# Fitting a minibinder to an acyl-CoA-binding domain

The surface this binder covers is a stretch of helices and loops, with aromatic and aliphatic side chains scattered among charged ones. It belongs to an ACB domain-containing protein from Flavobacteriaceae, and the binder is an 84-residue minibinder with four helices.

Target sequence: MTDLDKRFNKAFEIASAMTDVLPPDIMLRFYAFYTIGKSETNIHIPSGESPVRNGFKLNALFQYNHLSTDEAKEKYIEIVEKYTNQKID

Starting binder: QVAELSDKEKEEFVEEMKKLAKEMFKLAKKMQKKKKKGEDTRELEKKLYKIAKKMKKFQEIFSKDPGYWSELGFDVEYRDIFFQ

Backbone model:
Amino acid sequence: MTDLDKRFNKAFEIASAMTDVLPPDIMLRFYAFYTIGKSETNIHIPSGESPVRNGFKLNALFQYNHLSTDEAKEKYIEIVEKYTNQKID
Amino acid sequence: QVAELSDKEKEEFVEEMKKLAKEMFKLAKKMQKKKKKGEDTRELEKKLYKIAKKMKKFQEIFSKDPGYWSELGFDVEYRDIFFQ
Repeated sequence: MTDLDKRFNKAFEIASAMTDVLPPDIMLRFYAFYTIGKSETNIHIPSGESPVRNGFKLNALFQYNHLSTDEAKEKYIEIVEKYTNQKID
Repeated sequence: QVAELSDKEKEEFVEEMKKLAKEMFKLAKKMQKKKKKGEDTRELEKKLYKIAKKMKKFQEIFSKDPGYWSELGFDVEYRDIFFQ
């Protein structure tokens, strides 16, 4: 497990404890960066209860589909650090 | 302009965003089917690009106004984004 992978997993643990309701564009960045960083598979089709939210979640994945897995992990760590005011070593 | 709309105009904006989100989902499913069959997806990709740009613009607008979040399914916590 790389140092990046350890930091990525830690970031998810920290973010999963958040109870804030954040602006949708920020929430969608959290979603897209994590989903791309975690997955190496084809198009992920959201299956949540909100058809509208699923459409925007899918759109966010398309917006960021140019990121490599490692680039997405780095961006996820950065956004978690920003919104939780933590440094993830 | 959209941020300073009447109640009726806000309702129409929300309905347009719902329509675009549903269309994005429909086209994405169609593209997945075409890719599995080895069919040409270039025309579909052009349609998705146009819709994606419009959805991103609307996303930027409604993200600034909490009044939209509940109706669009974004009045949720971090964990709910992944599981709902």

Every structure here is a computational estimate, as is every gain, loss or tie. Each candidate adds mutations to the reference, the best binder up to that point, and is compared with it.

## F74→R

The binder's loop residue F74 rests against target P24, L28, R53 and F56. The F74→R variant is predicted to bind less avidly than the reference and is set aside.

Arginine finds no steady partner. A positive charge probably suits neither this largely nonpolar patch nor the nearby target R53.

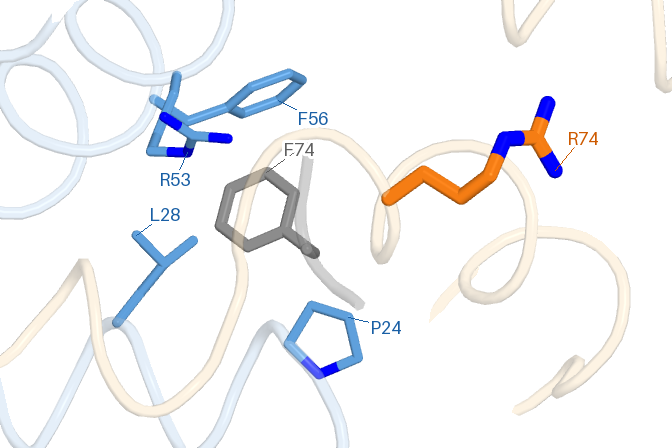
F74→R beside target P24, L28, R53 and F56, with the old side chain in gray, the new one in orange and target residues in blue. Only one of the repeated predictions is pictured each time, with dashes for its possible hydrogen bonds; a bond that most other predictions lack is treated as absent in the text.

## S63→Q

In binder helix 2, S63 touches target D25 and hydrogen-bonds to its backbone. The predicted effect of S63→Q is neutral, so serine stays.

Glutamine still touches target D25 but loses the hydrogen bond, which suggests that this bond contributes little.

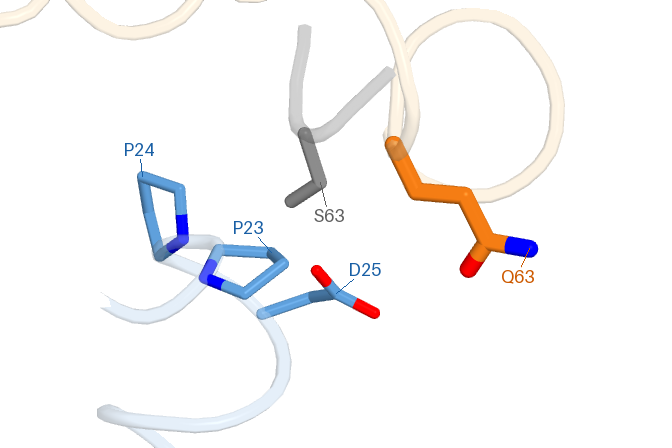
S63→Q with target P23, P24 and D25.

## K35→M and Q59→L

K35, in binder helix 1, only grazes target I43, while Q59, in helix 2, lies against target D25, L28 and F56. With both mutations, the modelled complex is about as stable as before, and the reference stands.

Methionine settles onto target I43, and leucine adds target P24 to the glutamine's partners. Binder F62 loses target P24 and F56, however, which may cancel the gain.

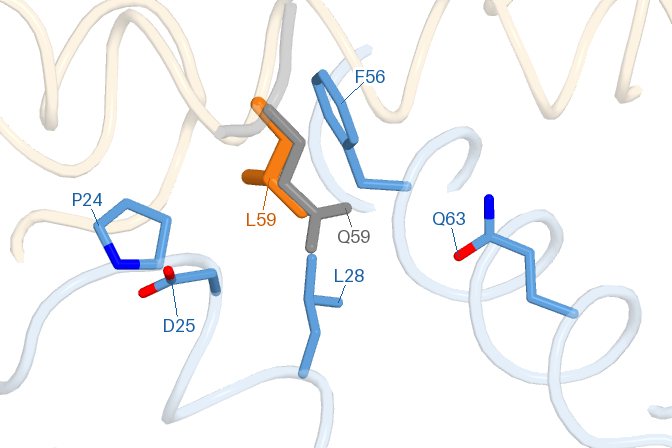
Q59→L with target P24, D25, L28, F56 and Q63.

## M55→Y and F74→W

M55, in binder helix 2, contacts target G55, F56 and N59, and binder F74 covers the patch around target P24 and F56. Together, M55→Y and F74→W appear to impair predicted binding, and neither is kept.

Both larger side chains retain the old partners, and tyrosine even adds a hydrogen bond to the backbone of target V52. Elsewhere, binder M24 loses target F62. The extra bulk may disturb the fit, but the contacts do not single out either mutation.

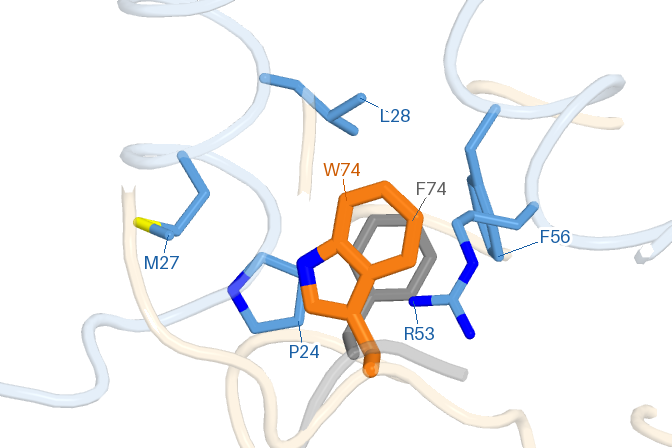
F74→W with target P24, M27, L28, R53 and F56.

## F25→D, Q59→R and R79→V

Binder F25, in helix 1, touches target I45, and binder Q59 meets target D25, L28 and F56. In binder helix 4, R79 touches target S16. This variant is expected to bind about as well as the reference, which remains in place.

The binder shifts on the surface. Its new aspartate hydrogen-bonds to target N54, the arginine trades the old partners for a hydrogen bond to target Q63, and the valine finds target M27. The new contacts seem to balance the lost ones.

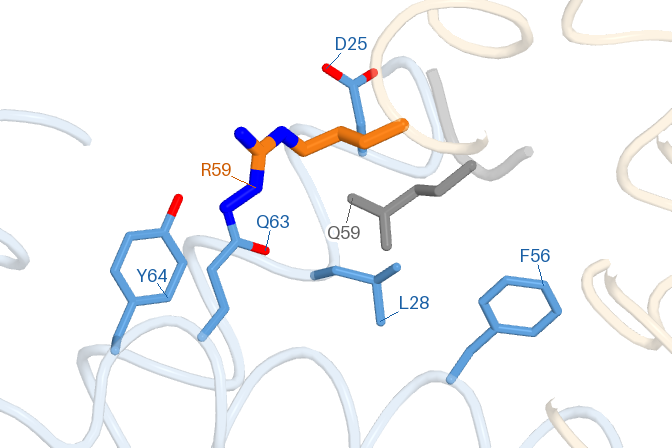
Q59→R with target D25, L28, F56, Q63 and Y64.

## M55→L and I81→F

Binder M55 sits on target G55, F56 and N59. In binder helix 4, I81 contacts target M27 and Y31, and its backbone hydrogen-bonds to target K57. For this pair the prediction is favorable, and the candidate becomes the reference.

Leucine keeps target F56 and N59. Phenylalanine preserves the isoleucine's contacts and extends to target L28, R53 and K57. The ring plausibly fills more space along those side chains, though the two mutations share the credit.

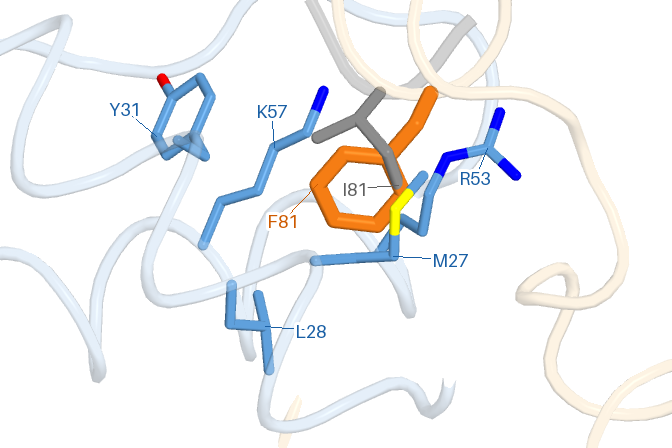
I81→F with target M27, L28, Y31, R53 and K57.

## M31→A and W69→M

M31, in binder helix 1, just brushes target I43. W69, in binder helix 3, lies along the target loop of V21, L22 and P23 and reaches P24. With both mutations, the complex is expected to be less stable, so they are dropped.

Alanine has no lasting contact, and methionine keeps only target P24. Losing tryptophan's broad face is the likelier cause, since a flexible chain cannot easily cover the same loop, but it is not tested alone.

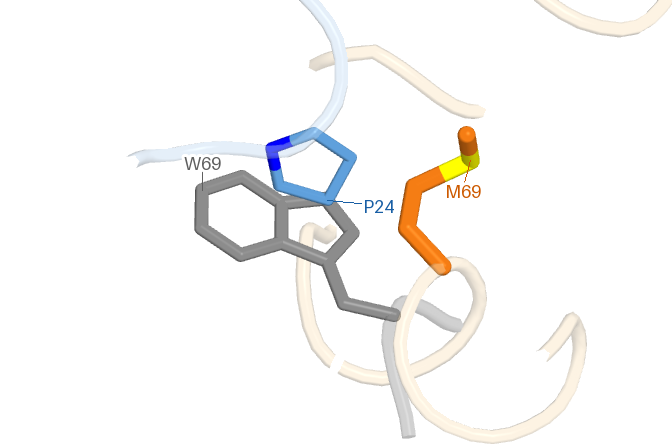
W69→M near target P24, with the old binder laid onto the new pose.

## Q84→D

The binder's last residue, Q84, uses its backbone to hydrogen-bond with target E49 and R53. Q84→D appears to improve predicted binding and is carried forward.

Aspartate forms a salt bridge with target R53, touches target G48, and makes hydrogen bonds to the backbone of target E49 and, through its own backbone, to target K57. An acid near these basic residues probably gains more than it loses from the like charge of target E49.

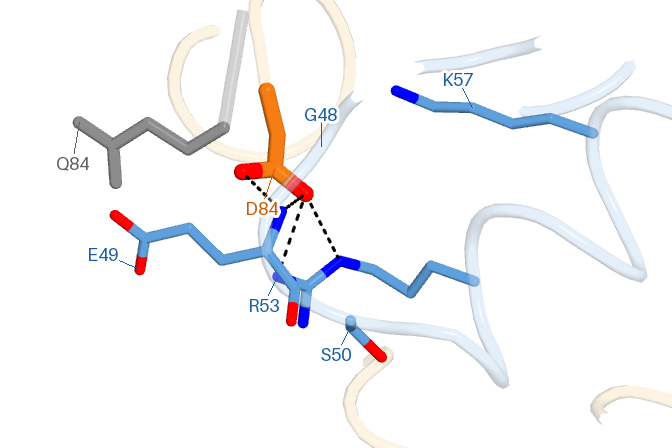
Q84→D with target G48, E49, S50, R53 and K57.

## F74→L

Binder F74 still contacts target P24, L28, R53 and F56. The F74→L variant is predicted to bind less avidly than the reference, so phenylalanine stays.

Leucine keeps the other partners but no longer reaches target L28. Being nonpolar is evidently not enough here, and the size and flat shape of the ring probably matter too.

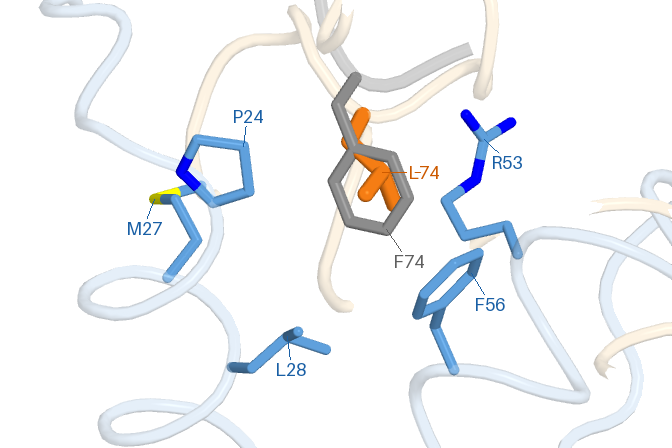
F74→L with target P24, M27, L28, R53 and F56.

## M24→F, Q59→L and D75→G

M24, in binder helix 1, contacts target L58 and N59. Binder Q59 touches target D25, L28 and F56 and hydrogen-bonds to target Q63, while the binder's loop residue D75 skims target V21. The computed effect is favorable, and all three mutations enter the reference.

Phenylalanine adds target F62, leucine keeps target L28 and F56, and glycine remains marginal. Q59→L was earlier part of a tie, so the new aromatic contact is a tempting explanation, but no candidate isolates it.

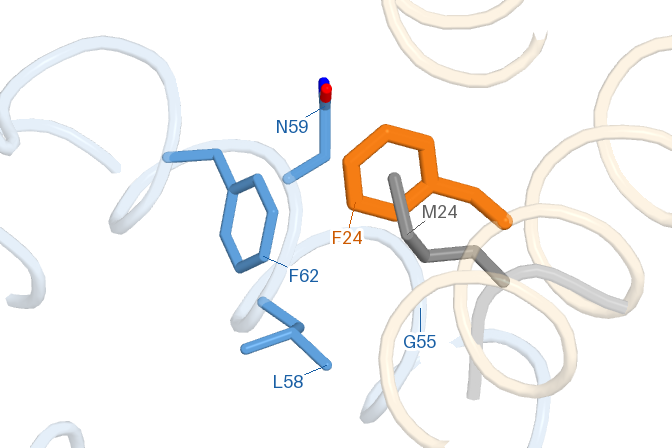
M24→F with target G55, L58, N59 and F62.

## M17→K and L72→M

M17 in binder helix 1 and L72 in helix 3 both lean on target F56. If the binder acquires these mutations, the complex is predicted to be less stable, and the reference is unchanged.

Lysine makes no consistent contact, and methionine only skirts target V52, R53 and F56. The likely cost is looser nonpolar packing around target F56.

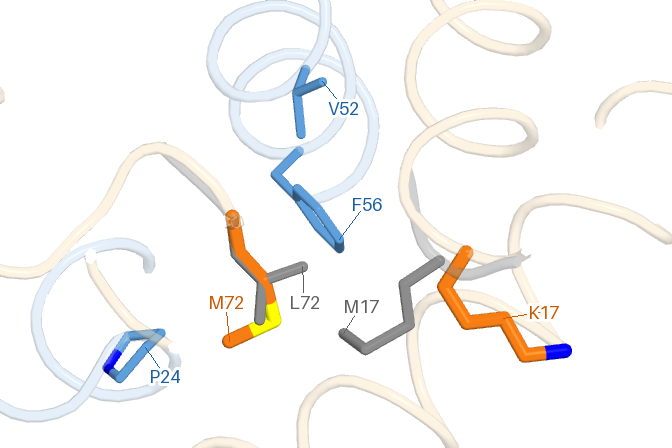
L72→M and M17→K with target P24, V52 and F56.

## F25→Q and A52→Y

Binder F25 now spans target I45, N54, G55 and L58, whereas A52, in binder helix 2, hardly meets target N59. The pair appears to leave predicted binding unchanged and is not adopted.

Glutamine keeps target I45 and N54 and hydrogen-bonds to the backbone of target P46. Tyrosine spreads over target N59, F62 and Q63. Packing gained at one position may offset packing lost at the other.

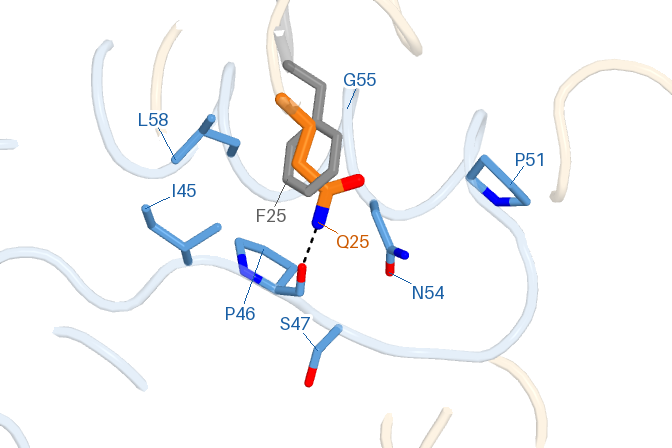
F25→Q with target I45, P46, S47, P51, N54, G55 and L58.

## K29→A, L55→K and F74→H

K29, in binder helix 1, touches target I45. Binder L55 contacts target F56 and N59, and binder F74 contacts target P24, L28 and F56. This variant is expected to bind far less avidly than the reference and is discarded.

The model cannot place the binder reliably, so there are no new contacts to read. Putting two polar side chains where nonpolar ones covered target F56 is a plausible cause.

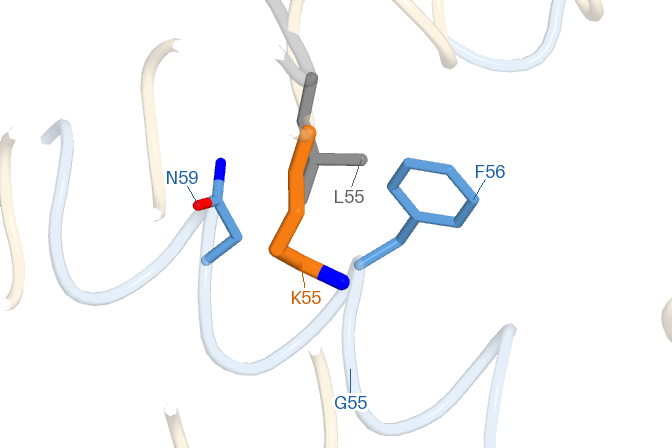
L55→K with target G55, F56 and N59.

## K22→R, S63→V and F82→M

K22, in binder helix 1, lies on target P51 and V52, and binder S63 hydrogen-bonds to target D25. F82, in binder helix 4, meets target F30, Y31 and Y34. The prediction for this trio is neutral, and the reference holds.

Arginine and methionine keep their predecessors' partners. Valine touches target D25 without hydrogen bonds, again suggesting that they are dispensable.

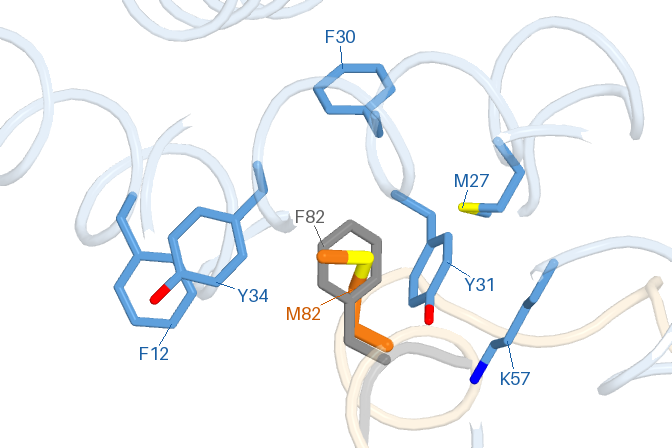
F82→M with target F12, M27, F30, Y31, Y34 and K57.

## F82→M and F83→K

Binder F82 contacts target F30, Y31 and Y34, and its neighbor F83, in the binder's tail, touches target F12. With both mutations, the complex is expected to be more stable, making this the new reference.

Methionine keeps target Y31 and Y34, while lysine has no settled partner. These losses do not explain the gain. Elsewhere, binder F74 and Y78 pick up target M27 and binder Q32 reaches target F62, so the binder may simply seat better.

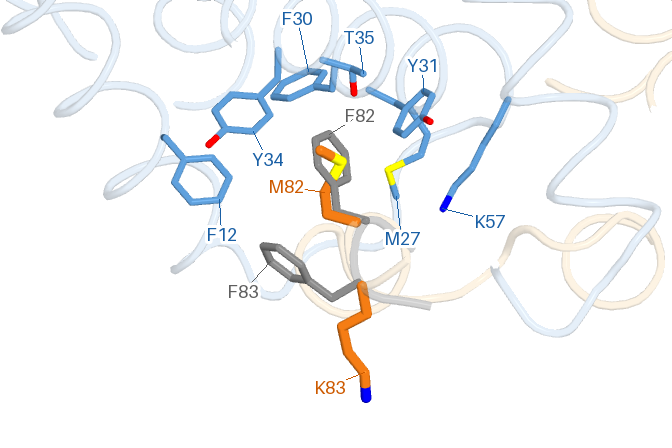
F82→M and F83→K with target F12, M27, F30, Y31, Y34, T35 and K57.

## M17→L, K18→E and S63→V

In binder helix 1, M17 touches target F56 and K18 touches target V52. Binder S63 hydrogen-bonds to target D25. These mutations appear to impair predicted binding severely and are left behind.

The replacements all keep their neighbors, though valine gives up the hydrogen bonds. Nearby, binder A21, K22 and F25 lose target F56, V52 and G55, respectively. Because S63→V was tolerated earlier, a disturbance of helix 1 seems more likely, but the contacts hardly account for so large a drop.

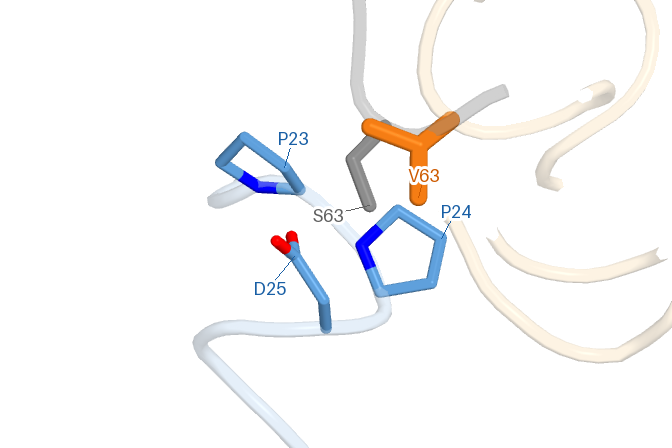
S63→V with target P23, P24 and D25.

## The final design

The best design overall is the candidate that introduced F82→M and F83→K, which also carries M24→F, M55→L, Q59→L, D75→G, I81→F and Q84→D. It is predicted to bind far better than the starting design, with a confidently modelled interface.

Final binder: QVAELSDKEKEEFVEEMKKLAKEFFKLAKKMQKKKKKGEDTRELEKKLYKIAKKLKKFLEIFSKDPGYWSELGFGVEYRDFMKD

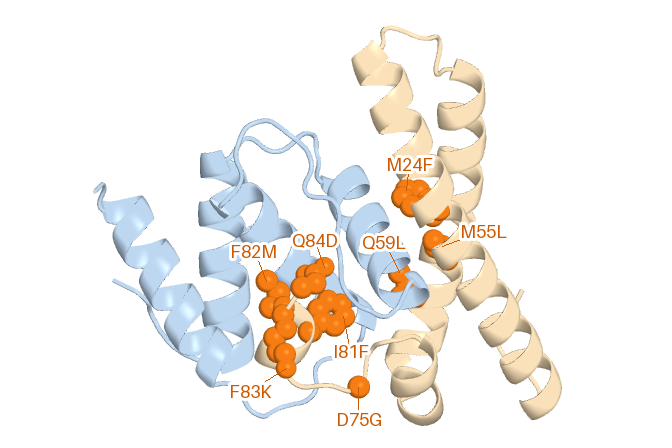
The whole final complex, with the target in pale blue, the binder in pale orange and side chains that differ from the start as orange spheres.

## What this target wants

The predictions favor a nonpolar collar around target F56, supplied by binder M17, A21, L55, L59, L72 and F74. Phenylalanine is preferred at binder position 74, where arginine and leucine each fare worse on their own.

Around that center they favor aromatic rings, although this evidence comes from combined mutations. Binder W69 covers target V21 through P24, binder F24 meets target L58 and F62, and binder F81 lies against target M27, L28 and Y31. Binder Y78 makes broad contact around target F12 and F30, but is never varied.

Aspartate is favored over glutamine at the binder's C-terminus, although its salt bridge to target R53 does not persist in the final model. Binder positions 25, 59 and 63 appear more forgiving, and position 82 accepts methionine.

The predictions argue against a positive charge at binder positions 17, 55 or 74, against shrinking W69, and against enlarging positions 55 and 74 together. They also counsel caution in changing binder positions 17 and 18 at once.